Researcher: The target is ribosomal protein S20 from Bacillaceae, part of the 30S subunit, and the binder is a nanobody.

Target sequence: MANTPQAVKRIKINGDKRKRNQAIRTDMRSAIRQVQTAVKAKNAEEAQEKLGTAISKIDKAVQRNILQKNNGDRKKSKLMQEVNSVK

Starting nanobody: QVQLVESGGGLVQAGGSLRLSCAASGFTSGNRITWWYRQAPGKEREWVAAIYNSDGMTWYADSVKGRFTISRDNAKNTVYLQMNSLKPEDTAVYYCNVHDLLRGGRVRSYWGQGTQVTVSA

Modelled complex:
Amino acid sequence: MANTPQAVKRIKINGDKRKRNQAIRTDMRSAIRQVQTAVKAKNAEEAQEKLGTAISKIDKAVQRNILQKNNGDRKKSKLMQEVNSVK
Amino acid sequence: QVQLVESGGGLVQAGGSLRLSCAASGFTSGNRITWWYRQAPGKEREWVAAIYNSDGMTWYADSVKGRFTISRDNAKNTVYLQMNSLKPEDTAVYYCNVHDLLRGGRVRSYWGQGTQVTVSA
């Protein structure tokens, strides 16, 4: 049952996957925050530069099934609308 | 029903140019963001350019800045990707992706079937 060698291996595999997913999630959130910080500072050049990175990190999170596709689409569209507001 | 048709792909030598088209039909509003994505063999799909259809604001990935230009013709419901100074690294299937921006913050995403671009050394 839960104490078999296969159960122990499954716990380690899930723990490693959780760490990788958390890193991807953290990386995405950091990139989004950098865009939003540039938008608040009304720095259009910085916001546009940081937007590209954020788009790529959101796409990675969706590709790795960390975000649902519709959630990723909304995040990208919202960020682009925010960046567009300071051009 | 919404349809997206990419065209304009082909074989070209390094340094050459191609223009891709993404013709859209079946949309009921003009509030859209259009993306070009590409996927090379063995790699994950990546974005290359985007345009906000309503005001024409554009964004580019660093790898294509200065070489690619995205543009729109709203009368024809078509978005273009002009690709200049092509490199073998640009070889990929290119897809257009349209985000239809709906009321209440909803987004509906549509993808074309893709068009092959091959850049020979």

Where is the site?

Modeller: On a mostly helical surface spanning target residues Gln48 to Lys87. Numbering is sequential along each chain, rather than by an antibody scheme. All structures and binding effects here are computed, not measured.

Researcher: What happens with G105Y and V107Y together, in the nanobody's CDR3?

Modeller: Gly105 grazes target Arg74, and Val107 rests against Asp73 and Arg74. Predicted affinity falls. The variant has no reliable placement, perhaps because of the added bulk, though the pair doesn't separate the swaps.

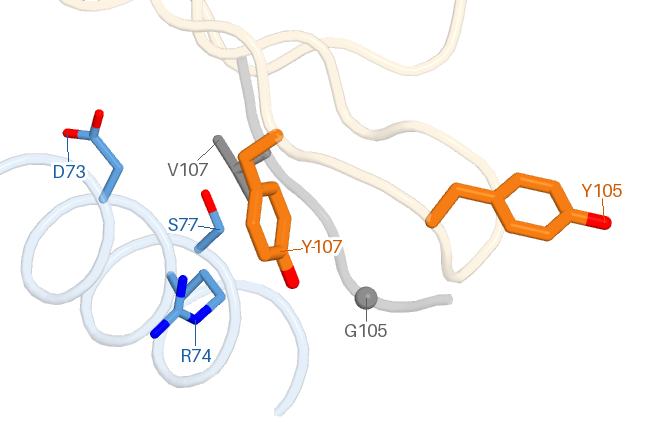
G105Y and V107Y overlaid on the earlier pose near Asp73, Arg74 and Ser77, with old side chains gray, new ones orange and target residues blue. Each close-up shows one of several predicted models, with close polar atoms joined by dashes; a bond that most other predictions lack is treated as absent in the text.

Researcher: And S109H, also in CDR3?

Modeller: Ser109 lightly touches target Lys69 and Asp73. The swap is expected to hurt. Its contacts are uncertain, but a small hydroxyl side chain may suit this charged spot better than a ring.

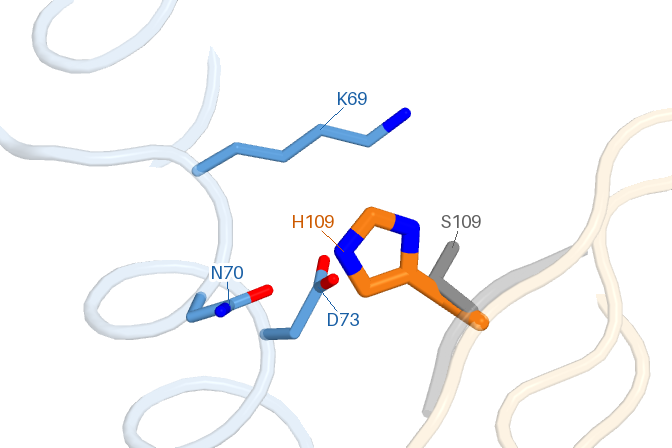
S109H overlaid on the earlier pose, with target Lys69, Asn70 and Asp73.

Researcher: What about D55E in CDR2?

Modeller: Asp55 hydrogen-bonds to target Asn84 and forms a salt bridge with Lys87. The swap is predicted to be neutral and isn't kept. Glu55 finds no steady partner, and binder Met57 loses target Gln48. The contacts don't explain why this costs so little.

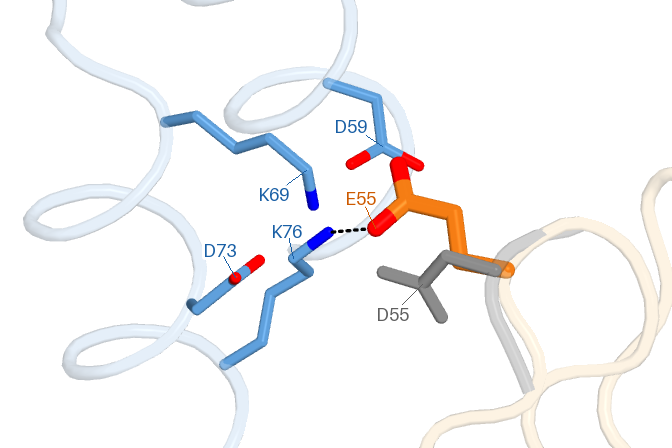
D55E, with the old binder overlaid on the new pose, and target Asp59, Lys69, Asp73 and Lys76.

Researcher: Suppose D55F comes with I33V in CDR1?

Modeller: Asp55 has those same polar links, while Ile33 lies against target Ser77 and Met80. Predicted binding is weaker, with no dependable pose. Phenylalanine cannot form a salt bridge and valine offers less packing surface, so either could be responsible.

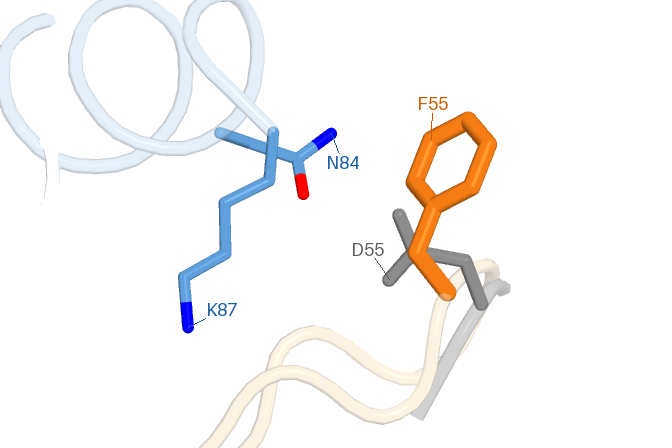
D55F beside target Asn84 and Lys87.

Researcher: How does A50Y in CDR2 fare?

Modeller: Ala50 only just reaches target Met80. The swap is predicted to be deleterious. The binding geometry is unresolved, but tyrosine is plausibly too large for the space.

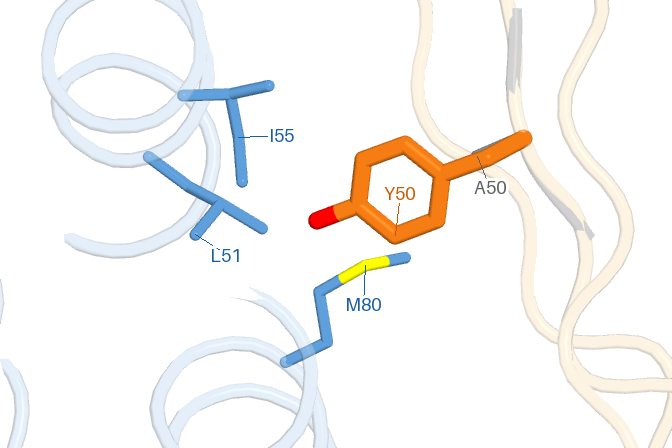
A50Y overlaid on the earlier pose, with target Leu51, Ile55 and Met80.

Researcher: And V107Y alone?

Modeller: Val107 sits against target Asp73 and Arg74. Predicted affinity falls sharply, and the nanobody cannot be placed with confidence. This tyrosine is enough for a predicted loss, probably by crowding the helix where compact valine fits.

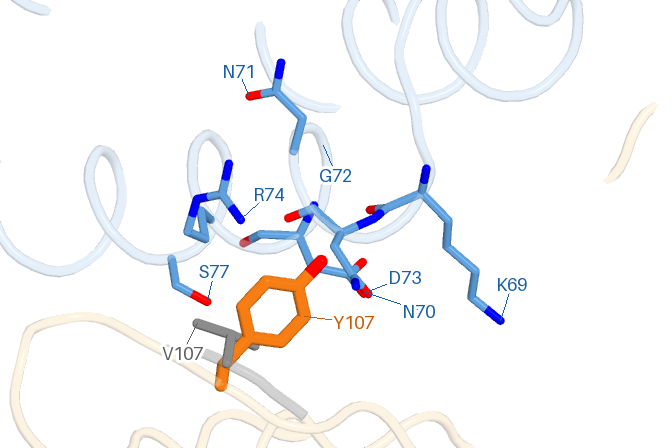
V107Y overlaid on the earlier pose, with target Lys69 through Arg74 and Ser77.

Researcher: What does L101E do in CDR3?

Modeller: Leu101 brushes target Ser77 and Gln81. The swap is expected to hurt. No trustworthy pose emerges; one possibility is that a carboxylate gives up water here without gaining a charged partner.

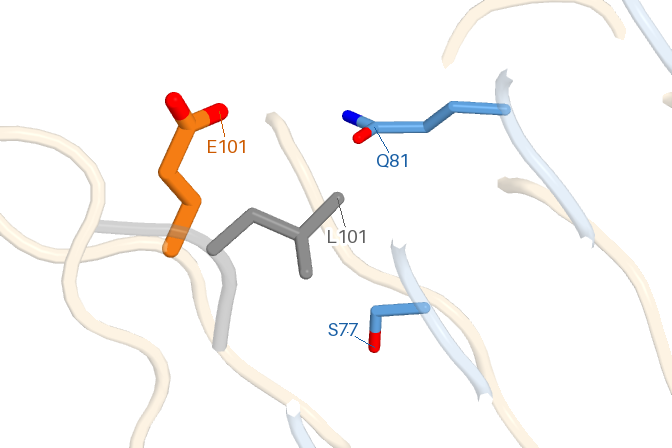
L101E overlaid on the earlier pose, with target Ser77 and Gln81.

Researcher: And S29F in CDR1?

Modeller: Ser29 has no lasting contact with the target. Predicted binding is weaker, and the placement is uncertain. The contacts offer no explanation, though the loop's shape might be affected.

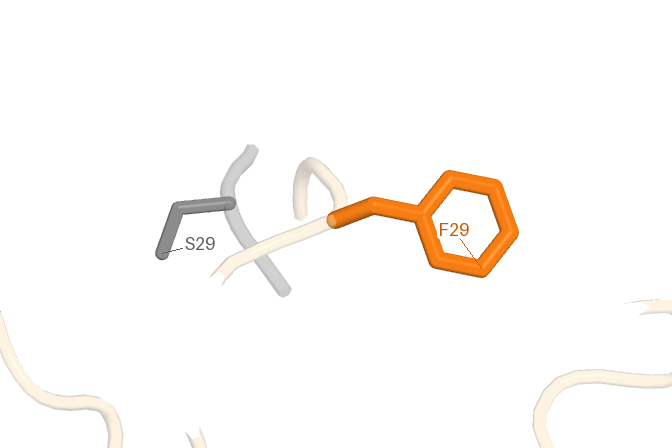
S29F overlaid on the earlier pose, with no target residue close enough to draw.

Researcher: What if H99K joins V107Y in CDR3?

Modeller: His99 hydrogen-bonds to target Asp73 and Ser77 and leans on Asp73; Val107 touches Asp73 and Arg74. The pair is predicted to be highly damaging, leaving no reliable pose. V107Y alone already gives a large predicted loss, so lysine's own effect is unknown.

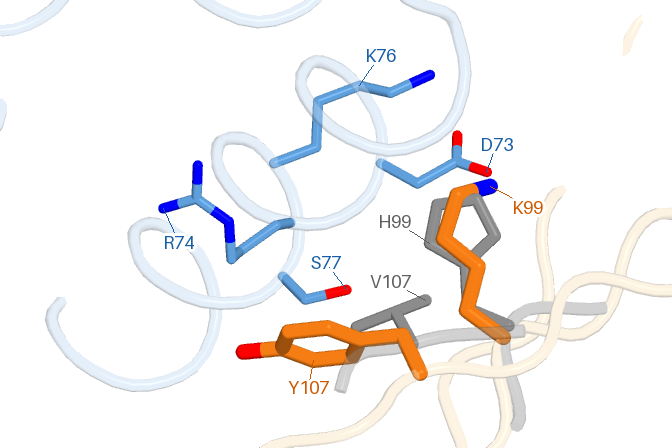
H99K and V107Y, with target Asp73, Arg74, Lys76 and Ser77.

Researcher: How about L101P with S109I?

Modeller: Leu101 skims target Ser77 and Gln81, and Ser109 skims Lys69 and Asp73. Predicted affinity falls steeply, and the contacts are unresolved. Proline may distort CDR3, or isoleucine may sit poorly beside charged residues.

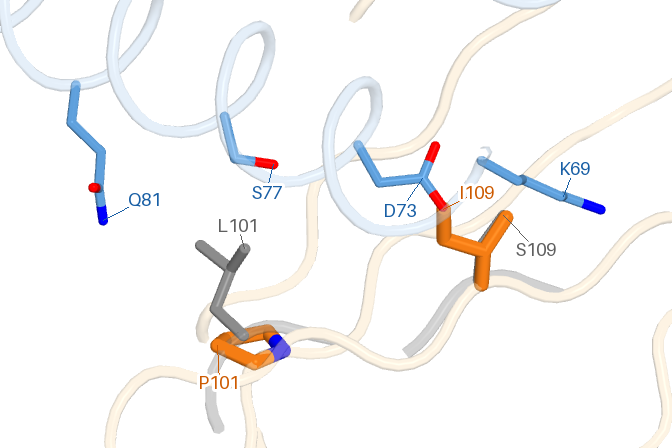
L101P and S109I overlaid on the earlier pose, with target Lys69, Asp73, Ser77 and Gln81.

Researcher: What about A50V?

Modeller: Ala50 makes only glancing contact with target Met80. Predicted affinity rises sharply, and this becomes the working design. Val50 now packs against Met80, probably filling a hydrophobic gap too small for tyrosine. The predicted gain comes even though binder Trp47 loses its hydrogen bond to the target Gly52 backbone, and binder Met57 loses Gln48 and Asn84.

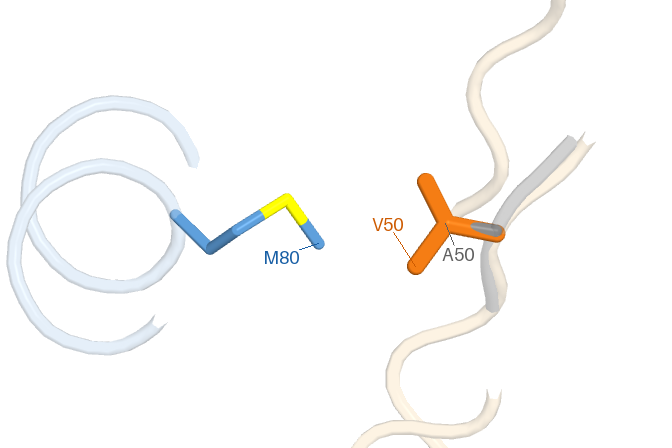
A50V beside target Met80.

Researcher: On that background, what do Y52R in CDR2 and S109L do?

Modeller: Tyr52 rests on target Asn84, and Ser109 now touches and hydrogen-bonds to Asp73. The pair is predicted to be strongly deleterious, with no dependable placement. Leucine cannot make serine's hydrogen bond, and arginine adds positive charge to a binder facing a basic protein. Either might matter.

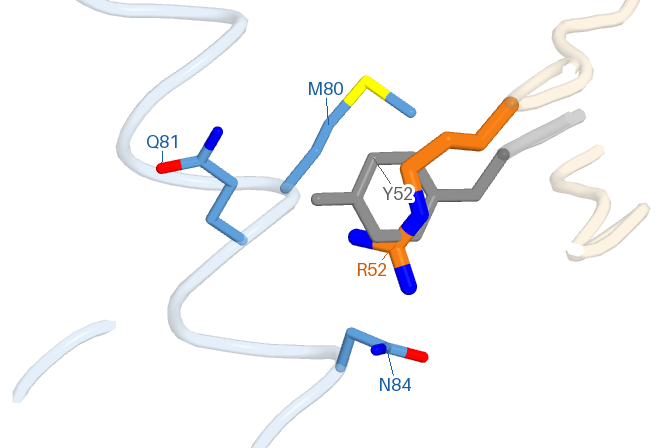
Y52R with target Met80, Gln81 and Asn84.

Researcher: And M57N with W59I, both in CDR2?

Modeller: Met57 lies against target Lys87, and Trp59 covers Gln48, Leu51, Met80 and Val83. Predicted binding is stronger, so both swaps enter the working design. Asn57 keeps Lys87 and hydrogen-bonds to Asn84, Ile59 packs on Leu51 and Met80, and binder Tyr52 gains Gln81. The new bond or a less bulky hydrophobic fit could account for it.

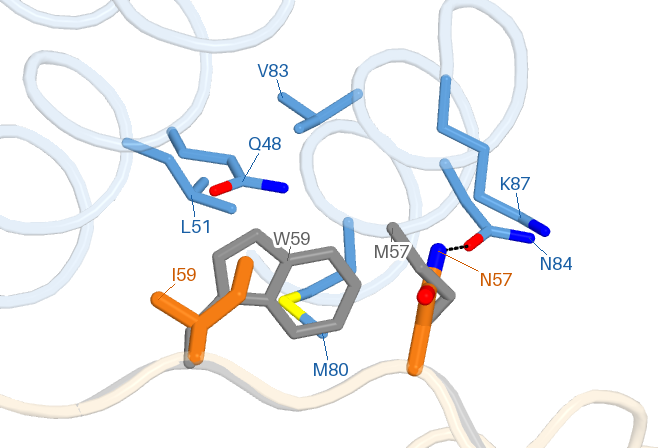
M57N and W59I, with target Gln48, Leu51, Met80, Val83, Asn84 and Lys87.

Researcher: What about Y52Q with N57M, which restores the methionine?

Modeller: Tyr52 now contacts target Met80, Gln81 and Asn84, while Asn57 bonds to Asn84 and touches Lys87. The pair is predicted to be advantageous and is carried forward. Gln52 retains only Asn84, whereas Met57 spreads across Met80, Val83, Asn84 and Lys87. The slimmer glutamine may leave methionine room to settle, though neither swap is isolated.

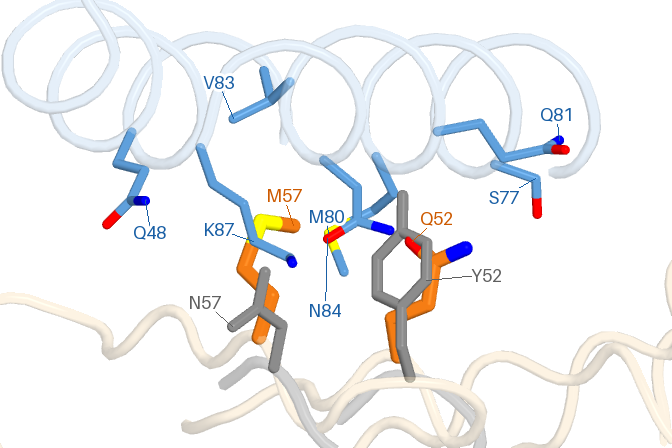
Y52Q and N57M, with target Gln48, Ser77, Met80, Gln81, Val83, Asn84 and Lys87.

Researcher: How does G105D fare?

Modeller: Gly105 is at the fringe of target Arg74. The swap is predicted to be tolerated, without a gain, and isn't kept. Asp105 also just grazes Arg74, so the opposite charges apparently form no useful pair.

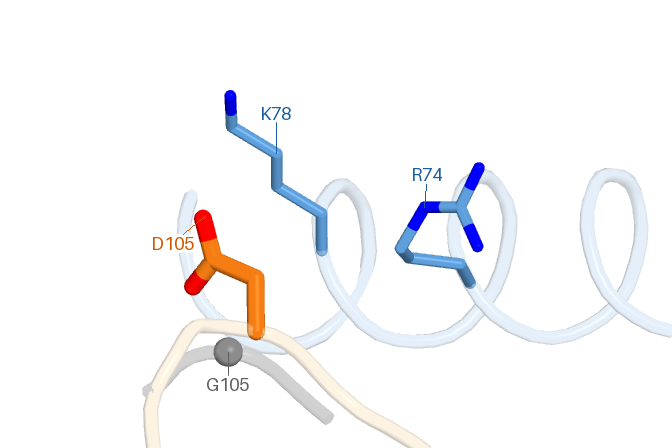
G105D with target Arg74 and Lys78.

Researcher: And T58Y in CDR2?

Modeller: Thr58 has a faint contact with target Gln48. Predicted affinity is about unchanged, and threonine stays. Tyr58 only brushes Gln48 and Lys87, suggesting that the ring adds little packing.

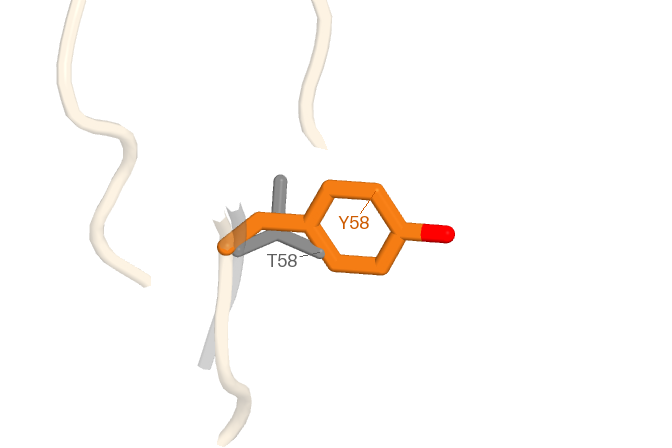
T58Y, with no target residue close enough to draw.

Researcher: Which design is best overall?

Modeller: The one carrying A50V, Y52Q and W59I. Its predicted binding is far stronger than the starting nanobody's, and its interface is modelled with confidence.

Final sequence: QVQLVESGGGLVQAGGSLRLSCAASGFTSGNRITWWYRQAPGKEREWVAVIQNSDGMTIYADSVKGRFTISRDNAKNTVYLQMNSLKPEDTAVYYCNVHDLLRGGRVRSYWGQGTQVTVSA

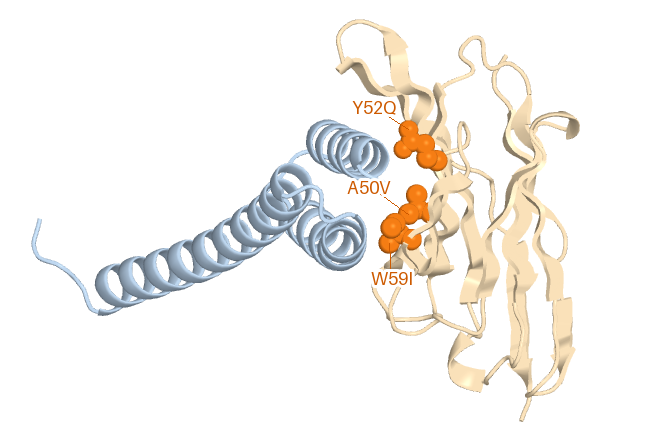
The final complex, with the target pale blue, the binder pale orange and side chains that differ from the start as orange spheres.

Researcher: So what does this target want from a binder?

Modeller: The predictions favor well-sized hydrophobic side chains over the target's Leu51, Ile55, Met80 and Val83. Binder Ile33, Trp35, Val50 and Met57 surround Met80, Ile59 covers Leu51, and Trp35 and Trp47 meet Ile55. Valine at position 50 has the clearest support as a single swap.

Around that patch, the modelled interface uses polar partners. In the framework, Tyr37 hydrogen-bonds to target Asp59 and Lys76, Trp47 bonds to Ser56, and Glu44 pairs with Arg64, although no variant changes them. In CDR2, Gln52 touches target Asn84, and Asp55 engages Asn84 and Lys87, with glutamate tolerated. In CDR3, His99 bonds to target Ser77, Ser109 bonds to Asp73, and Val107 and Leu101 rest on Arg74 and Gln81.

The predictions argue against tyrosine at binder positions 50 and 107, glutamate at 101 and phenylalanine at 29. They also favor keeping Ser109 small and polar, although only histidine appears there as a lone swap.